Single substitutions in a nanobody against an archaeal Roadblock/LAMTOR2 domain

The nanobody covers a surface of an archaeal Roadblock/LAMTOR2 domain-containing protein where the end of a helix lies beside β-strands and neighboring loops. All structures here are modelled, and every outcome rests on a computed assessment of the interface, not on measured affinity.

Target sequence: MEQRVLDGLLATEGVLQVALLDRDGLVTCTAPRHDDTVERLGQAVGPLDASKQSRITLHGEHGCVMAQSLKGGRVLILKCETGVNLGRIRGDFDQAIAAFDAAVL

Starting nanobody sequence: QVQLAESGGGLVQPGGSLRLSCSASGGISGFGLVGWYRQAPGKQRELVASILLVEGDFTNYADSVKGRFTISRDNVEKRVYLEMNNLKPEDTAVYYCNAGRLGGSYWGQGTQVTVSS

Predicted complex (target, then binder):
């Protein structure tokens, strides 16, 4: 079920990589699967400081990284290209977050 | 145990500039996400800027500081900087560095920035 959510998010135009981290900051699921670059991205984001912020969007020369703290202390991470429809990507990101948060109880 | 240290705070006139520095025992390069936060008297601590230390470095800024502040890293000195330009009285706060890696996130003790005539 988690992999299905990530695969769906990867299918959004412009999304390059997606990762799910557990509460200890370890990468537990990725799309594409078995991608060392996605694992390195997840490890770099690691323990997101959620004390003051639930979502962060970071901009680089070649793309954007979006990370969101989930209920239960997990983190969802997405990397996308530059010049993409960020509104669409944010919408799909929100739907994935809602799916993960709905499963926490 | 990791110790973070901020430096570069001080008193400056409006329109002035300061550069804050954050370093970690054992080096900042062992962290992935580094952020600058600030807390003004009577207010909640807020994110000012953050940098994701991966190839290409990804950054984020609070709207109130965009175009005036720049977060960057120095691979030689193993530090993260916050360059603050065109400072305003509302930028007055204690500035904190936060850095995360496996095992948790860490905070510095803070450095005071005061902008006043």
């Amino acid at each position: 079920m988690e992999q299905r959510v990530l695969d769906g998010l990867l299918a959004t135009e412009g999304v390059l990589q997606v990762a799910l981290l557990d509460r200890d900051g370890l990468v537990t699921c990725t799309a594409p699967r078995h991608d060392d670059t996605v694992e390195r991205l997840g490890q770099a984001v690691g323990p997101l400081d959620a004390s003051k912020q639930s979502r962060i969007t970071l901009h680089g020369e070649h793309g954007c990284v979006m990370a969101q703290s989930l209920k239960g202390g997990r983190v969802l991470i997405l990397k996308c290209e530059t010049g993409v429809n960020l509104g669409r990507i944010r919408g799909d990101f929100d739907q994935a977050i809602a799916a993960f948060d709905a499963a926490v109880l | 145990q990791v110790q973070l240290a901020e430096s570069g705070g001080g008193l400056v006139q409006p329109g002035g500039s300061l550069r804050l520095s954050c370093s970690a025992s054992g080096g900042i390069s062992g962290f992935g996400l580094v952020g600058w936060y600030r807390q003004a008297p009577g207010k909640q601590r807020e994110l000012v800027a953050s940098i994701l230390l991966v190839e290409g470095d990804f950054t984020n800024y609070a709207d109130s500081v965009k175009g005036r502040f720049t977060i960057s890293r120095d691979n030689v000195e193993k530090r993260v900087y916050l360059e603050m330009n065109n400072l305003k009285p509302e930028d007055t706060a204690v500035y904190y560095c936060n850095a995360g890696r496996l095992g948790g996130s860490y905070w510095g003790q803070g450095t005071q920035v005061t902008v006043s005539s």

Residues are numbered sequentially along each chain, without an antibody numbering scheme. Each mutant carries one substitution in the nanobody and is compared with the template, the best design up to that point. Initially, the nanobody's CDR2 and adjoining framework lie along the target's strands, where Thr59 forms a backbone hydrogen bond with target His59, while CDR1 meets the helix and CDR3 reaches a loop.

Predicted affinity following the substitution of Leu33 to Gly, in CDR1, turns out essentially unchanged. Leu33 makes a backbone hydrogen bond with target Ala44, which glycine only grazes. Elsewhere, nanobody Leu52 gains contact with target Leu58 and nanobody Asn60 bonds to the backbone of target Thr57, perhaps offsetting the loss. The template is retained.

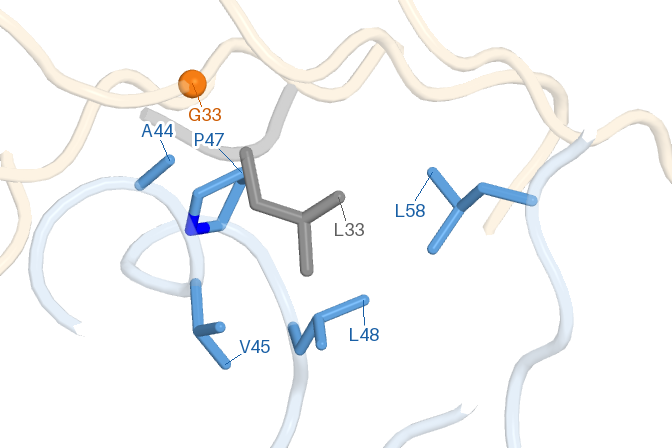
Leu33 to Gly near target Ala44, Val45 and Leu58, with the old side chain gray, the new one orange and target residues blue. Only one of the repeated predictions is pictured each time, with dashes for its possible hydrogen bonds; a bond that most other predictions lack is treated as absent in the text.

Changing Phe58 to Ile, in CDR2, pushes predicted binding sharply downward. The phenyl ring lies across the target's strands, against Leu58, His59, Gly60, Gly63, Cys64 and Val65, whereas the mutant cannot be placed reliably. Glycines leave a flat surface that suits a ring, and a short, β-branched side chain probably covers it poorly.

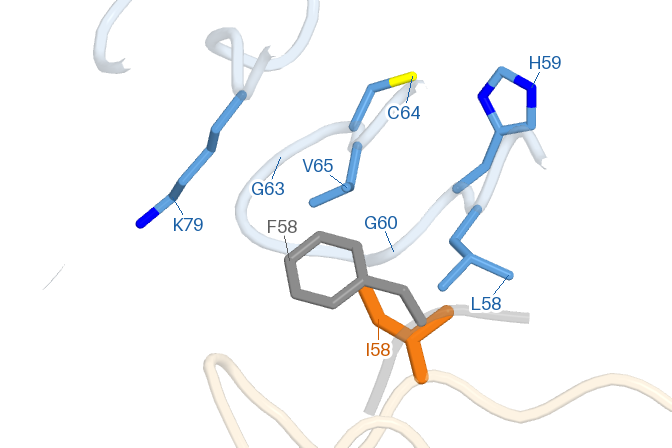
Phe58 to Ile beside target Leu58, His59, Gly60 and Val65.

The nanobody with Ser50 to Phe, in CDR2, should bind less avidly than the template. Serine sits just at the edge of contact with target Ile56 and Leu58, and with phenylalanine no dependable complex emerges. Although those neighbors are hydrophobic, the space may be too narrow for a ring.

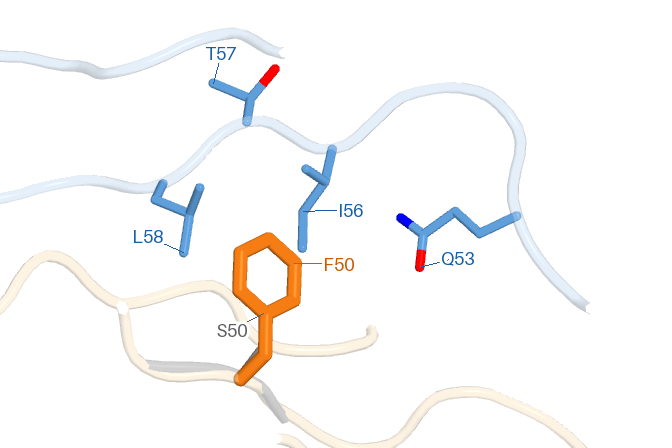
Ser50 to Phe, overlaid on the template's pose, near target Ile56 and Leu58.

With Gly100 to Asn, in CDR3, the modelled grip on the target is tighter than before. Glycine scarcely reaches target Pro47, but asparagine forms a hydrogen bond to its backbone. The amide plausibly supplies a partner for an exposed carbonyl just beyond the helix. This mutant becomes the template.

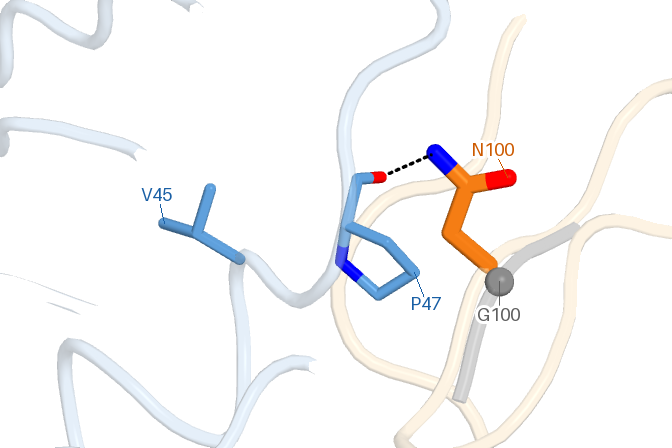
Gly100 to Asn beside target Val45 and Pro47.

Gly32 to Met, in CDR1, is predicted to reduce affinity greatly. The glycine lies close to Ala44 of the target helix with only faint contact, and the mutant has no well-defined binding position. A long side chain may crowd the helix, or the loop may need a backbone shape that glycine permits.

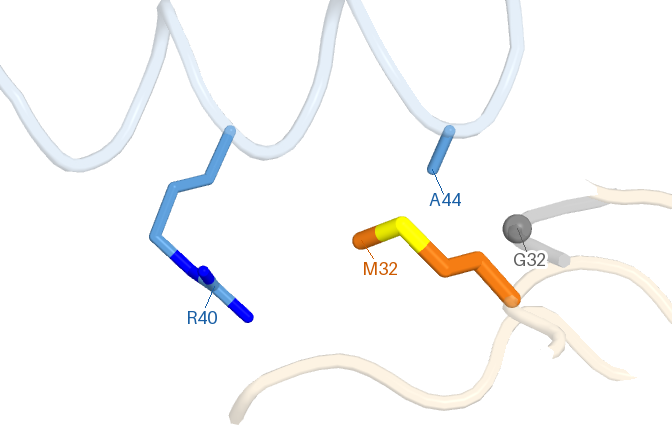
Gly32 to Met near target Arg40 and Ala44.

Computed affinity after Phe58 to Ser turns out far lower. The ring's broad contact with both target strands gives way to an uncertain placement of the whole nanobody. A small hydroxyl side chain presumably leaves the nonpolar surface around target Leu58 and Val65 uncovered.

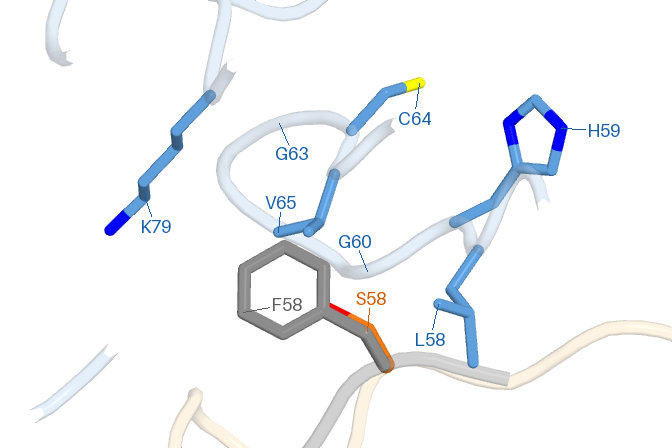
Phe58 to Ser, overlaid on the template's pose, beside target Leu58, Gly60 and Val65.

Replacing Asn100 with Leu moves predicted binding downward. Leucine rests against target Pro47 but cannot hydrogen bond to its backbone. New contacts from nanobody Leu47 to target Gln53 and from nanobody Val54 to target Leu41 do not make up the difference. The benefit of Asn100 therefore seems to come from its polar group more than from filling space.

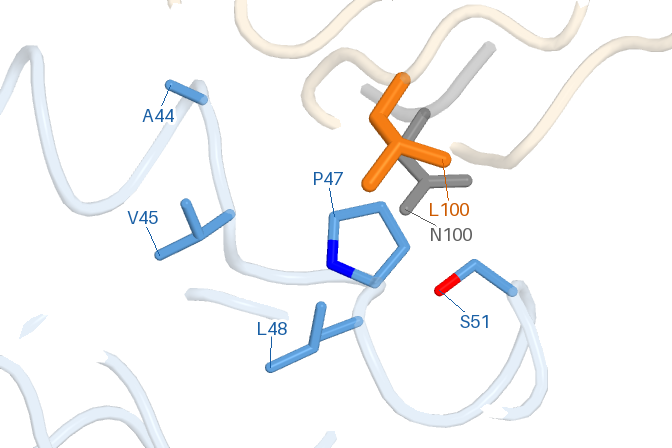
Asn100 to Leu beside target Val45, Pro47 and Leu48.

The mutant carrying Ile51 to Phe, in CDR2, is expected to bind less avidly than the template. Both side chains merely brush target Leu58, and nanobody Leu52 gains contact with target Leu41. These contacts do not explain the decline. This position usually faces the nanobody's core, where a ring could disturb the support of CDR2.

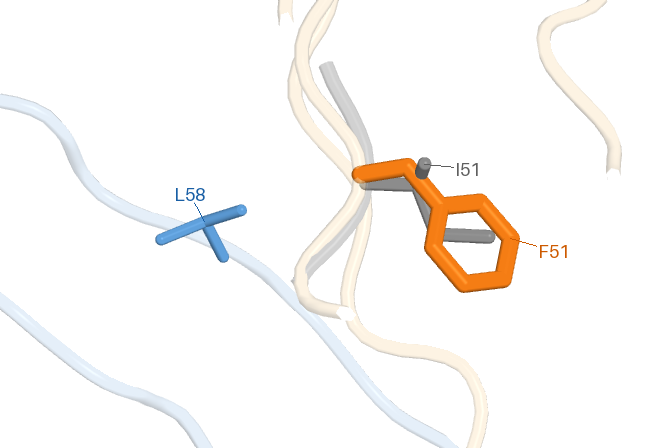
Ile51 to Phe near target Leu58.

Gly30 to Asp, in CDR1, gives a tighter predicted grip than before. Neither residue makes lasting contact with the target. However, nanobody Asn100 gains a hydrogen bond to the backbone of target Val45, while nanobody Leu102 loses contact with target Gly25. The effect is probably indirect, perhaps through loop conformation or charge. Asp30 joins Asn100 in the template.

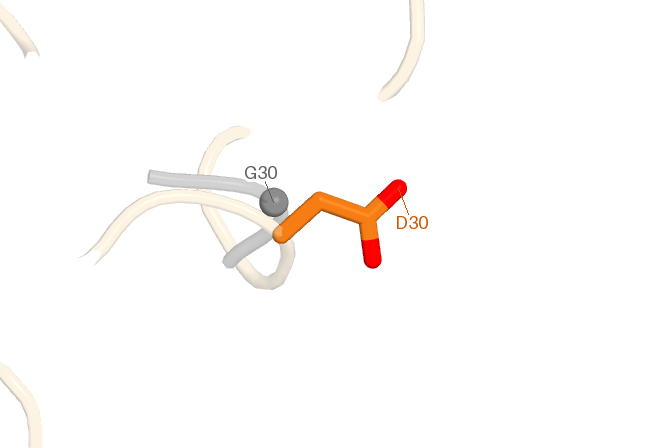
Gly30 to Asp, with no target residue close enough to be drawn.

Asp57 to Tyr, in CDR2, is predicted to reduce affinity. Aspartate skims target His59 and Gly60, and tyrosine extends this light contact only to Glu61. Nanobody Val54 now meets target Arg40 and Ala44, and nanobody Leu33 meets target Leu58. But nanobody Leu52 leaves target Ala44 and Val45, and Asn100 loses its bond to target Val45, suggesting a poorer fit against the helix.

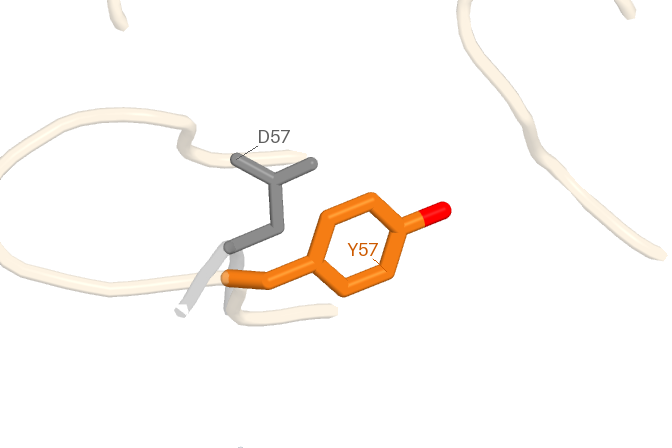
Asp57 to Tyr, with no target residue close enough to be drawn.

Modelled affinity following Ser50 to Thr turns out lower. Where serine makes only glancing contact, threonine presses against target Ile56, and nanobody Leu102 also gains contact with target Gly25 and Leu26. Yet Asn100 loses its hydrogen bonds to both Val45 and Pro47 of the target. Even an added methyl group may wedge the partners out of alignment.

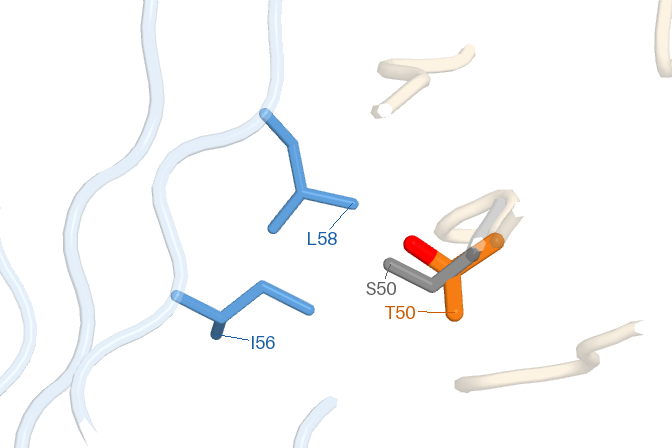
Ser50 to Thr beside target Ile56 and Leu58.

Exchanging Asp30 for Leu sends predicted binding downward. The position still has no stable contact with the target, but nanobody Leu33 stops touching target Val45, and Asn100 no longer bonds to that residue's backbone. The advantage of aspartate thus appears to lie in its polarity or charge, since simply having a side chain here does not reproduce it.

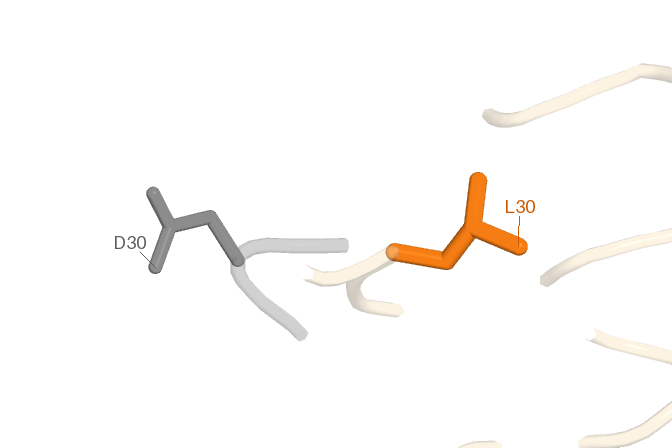
Asp30 to Leu, with the template overlaid on the mutant's pose and no target residue close enough to be drawn.

The nanobody with Phe58 to Met should bind less avidly than the template. Methionine keeps much of the ring's footprint but misses target Gly63 and Lys79, both of which phenylalanine reaches in this template. Nanobody Leu33 and Leu52 move onto target Leu58, and Leu102 onto target Gly25, while Leu52 loses target Val65 and Asn100 its bond to target Val45. A flexible chain seems only a partial substitute for the flat ring.

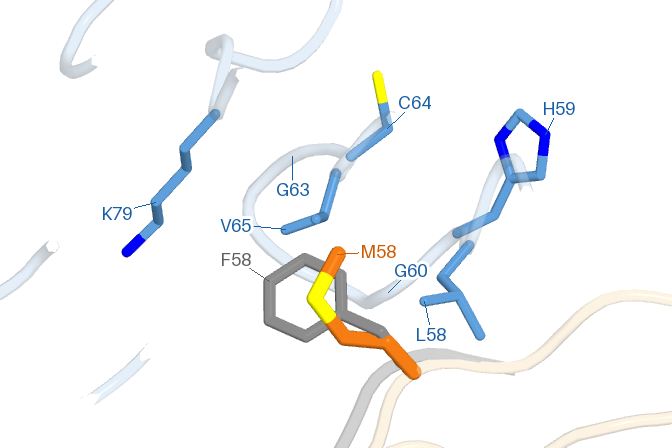
Phe58 to Met beside target Leu58, Gly63, Val65 and Lys79.

With Phe58 to Leu, the computed grip is looser than before. Like methionine, leucine holds target Leu58, His59, Gly60, Cys64 and Val65 but falls short of Gly63 and Lys79. Added contacts from nanobody Leu33 to target Leu58 and from Leu102 to target Leu26 do not compensate. Hydrophobicity alone is apparently insufficient at this site.

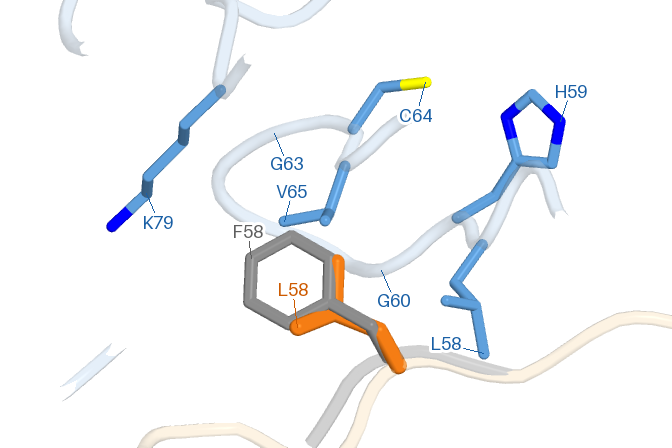
Phe58 to Leu beside target Leu58, Gly63, Val65 and Lys79.

Gly103 to Arg, in CDR3, is predicted to enhance affinity. Glycine only approaches target Asp24, Gly25 and Pro47, whereas arginine lies along Asp24, Gly25 and Leu26. Nanobody Leu33 also gains contact with target Leu58. The long side chain likely bridges the gap to this loop, and its positive charge may suit Asp24, although no salt bridge is established. Arg103 is carried into the template.

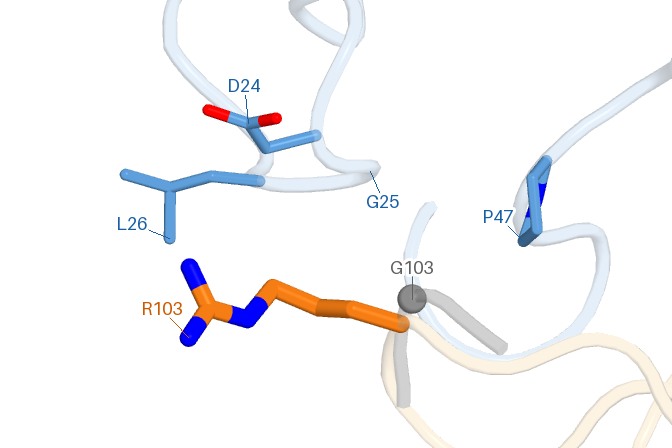
Gly103 to Arg beside target Asp24, Gly25 and Leu26.

Predicted affinity after Leu102 to Gly, also in CDR3, is about the same. Both residues make only marginal contact with target Gln43, Gly46 and Pro47, though nanobody Arg103 loses touch with target Leu26. The leucine side chain seems to contribute little in this template, which is kept as it is.

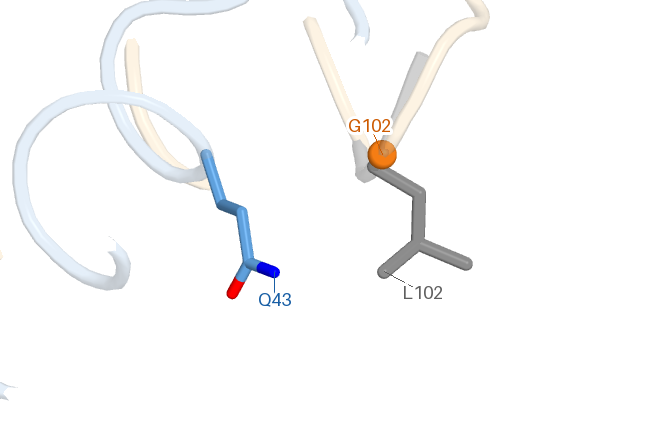
Leu102 to Gly near target Gln43.

Phe58 to Trp drives modelled binding steeply downward. The ring's contacts from target Leu58 through Val65 are replaced by no trustworthy arrangement of the complex. Tryptophan is aromatic too, but its larger indole probably exceeds the available space, suggesting that the site selects for size as well as flatness.

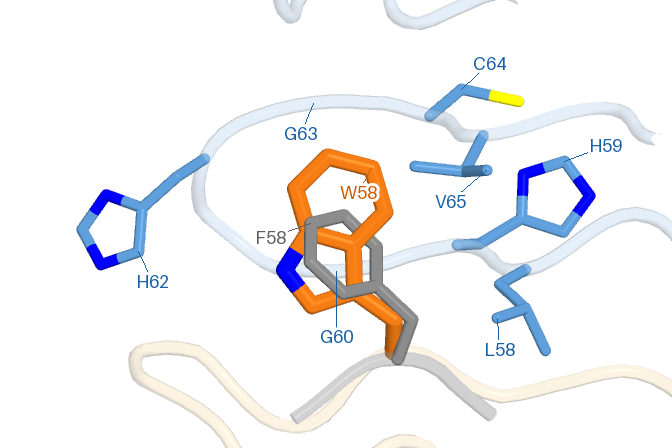
Phe58 to Trp near target Leu58, His59, His62 and Val65.

Phe58 to Ile, now made in the template bearing Asp30, Asn100 and Arg103, should bind far less avidly than that template. Again the ring's contact with the target strands is given up and the nanobody cannot be positioned with confidence. The improvements in the other loops apparently do not relieve the dependence on this site.

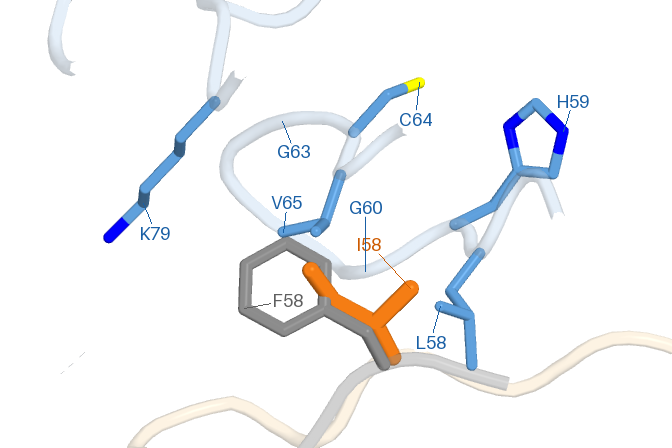
Phe58 to Ile, overlaid on the template's pose, beside target Leu58, Gly60 and Val65.

Ser50 to Val leaves the predicted grip much looser than before. Serine lightly touches target Ile56 and Leu58, while valine grazes only Leu58 and the nanobody shifts on the target. Nanobody Leu33 loses target Val45 and Leu58, and nanobody Leu47 loses target Ile56. New contacts from nanobody Leu52, Val54 and Asn60, to target Leu58, Leu41 and Thr57 respectively, do not compensate. Together with threonine and phenylalanine, this suggests little room beyond serine, whose hydroxyl may also matter.

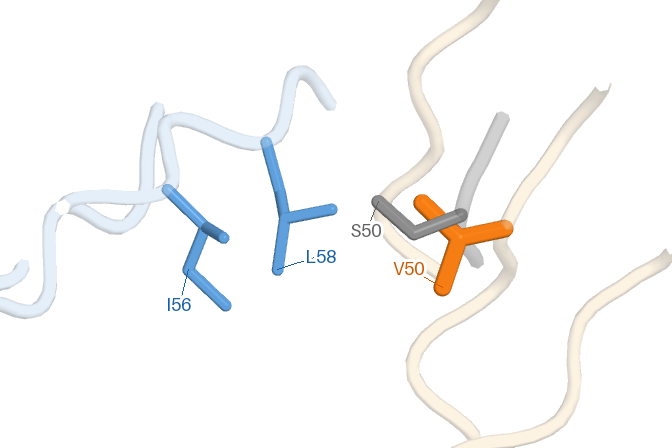
Ser50 to Val near target Ile56 and Leu58.

The best design overall combines Gly30 to Asp, Gly100 to Asn and Gly103 to Arg. Its interface is modelled with confidence, and it is predicted to bind far better than the starting nanobody.

Final nanobody sequence: QVQLAESGGGLVQPGGSLRLSCSASGGISDFGLVGWYRQAPGKQRELVASILLVEGDFTNYADSVKGRFTISRDNVEKRVYLEMNNLKPEDTAVYYCNANRLRGSYWGQGTQVTVSS

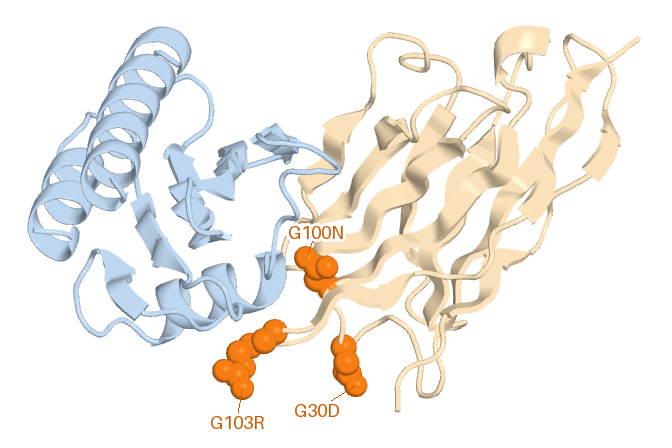
The final complex, with the target pale blue, the nanobody pale orange and the side chains that differ from the start shown as orange spheres.

On the target's strands, the predictions favor phenylalanine at nanobody position 58, with smaller, more flexible and larger replacements all faring worse. Next to it, Thr59 pairs with the backbone of target His59, and Asn60 lies over target Ile56 to Leu58. Nanobody Leu52 and Leu33 cover the end of the helix, although Leu33 can give way to glycine in the starting design. Framework Tyr37, Leu47 and Trp107 meet target Gln53, Ile56 and Lys52, respectively, but their side-chain requirements are untested.

Around this core, the predictions favor an amide at position 100 that bonds to the backbone of target Val45 and Pro47, a long basic side chain at 103 along target Asp24 to Leu26, and aspartate at 30, which appears to act indirectly. Position 102 tolerates loss of its side chain. They disfavor added bulk at Gly32 and Ser50, aromatic replacements for Ile51 and Asp57, and leucine at 30 or 100. Extra nonpolar contact is not predicted to pay when it comes at the cost of the hydrogen bonds made by Asn100.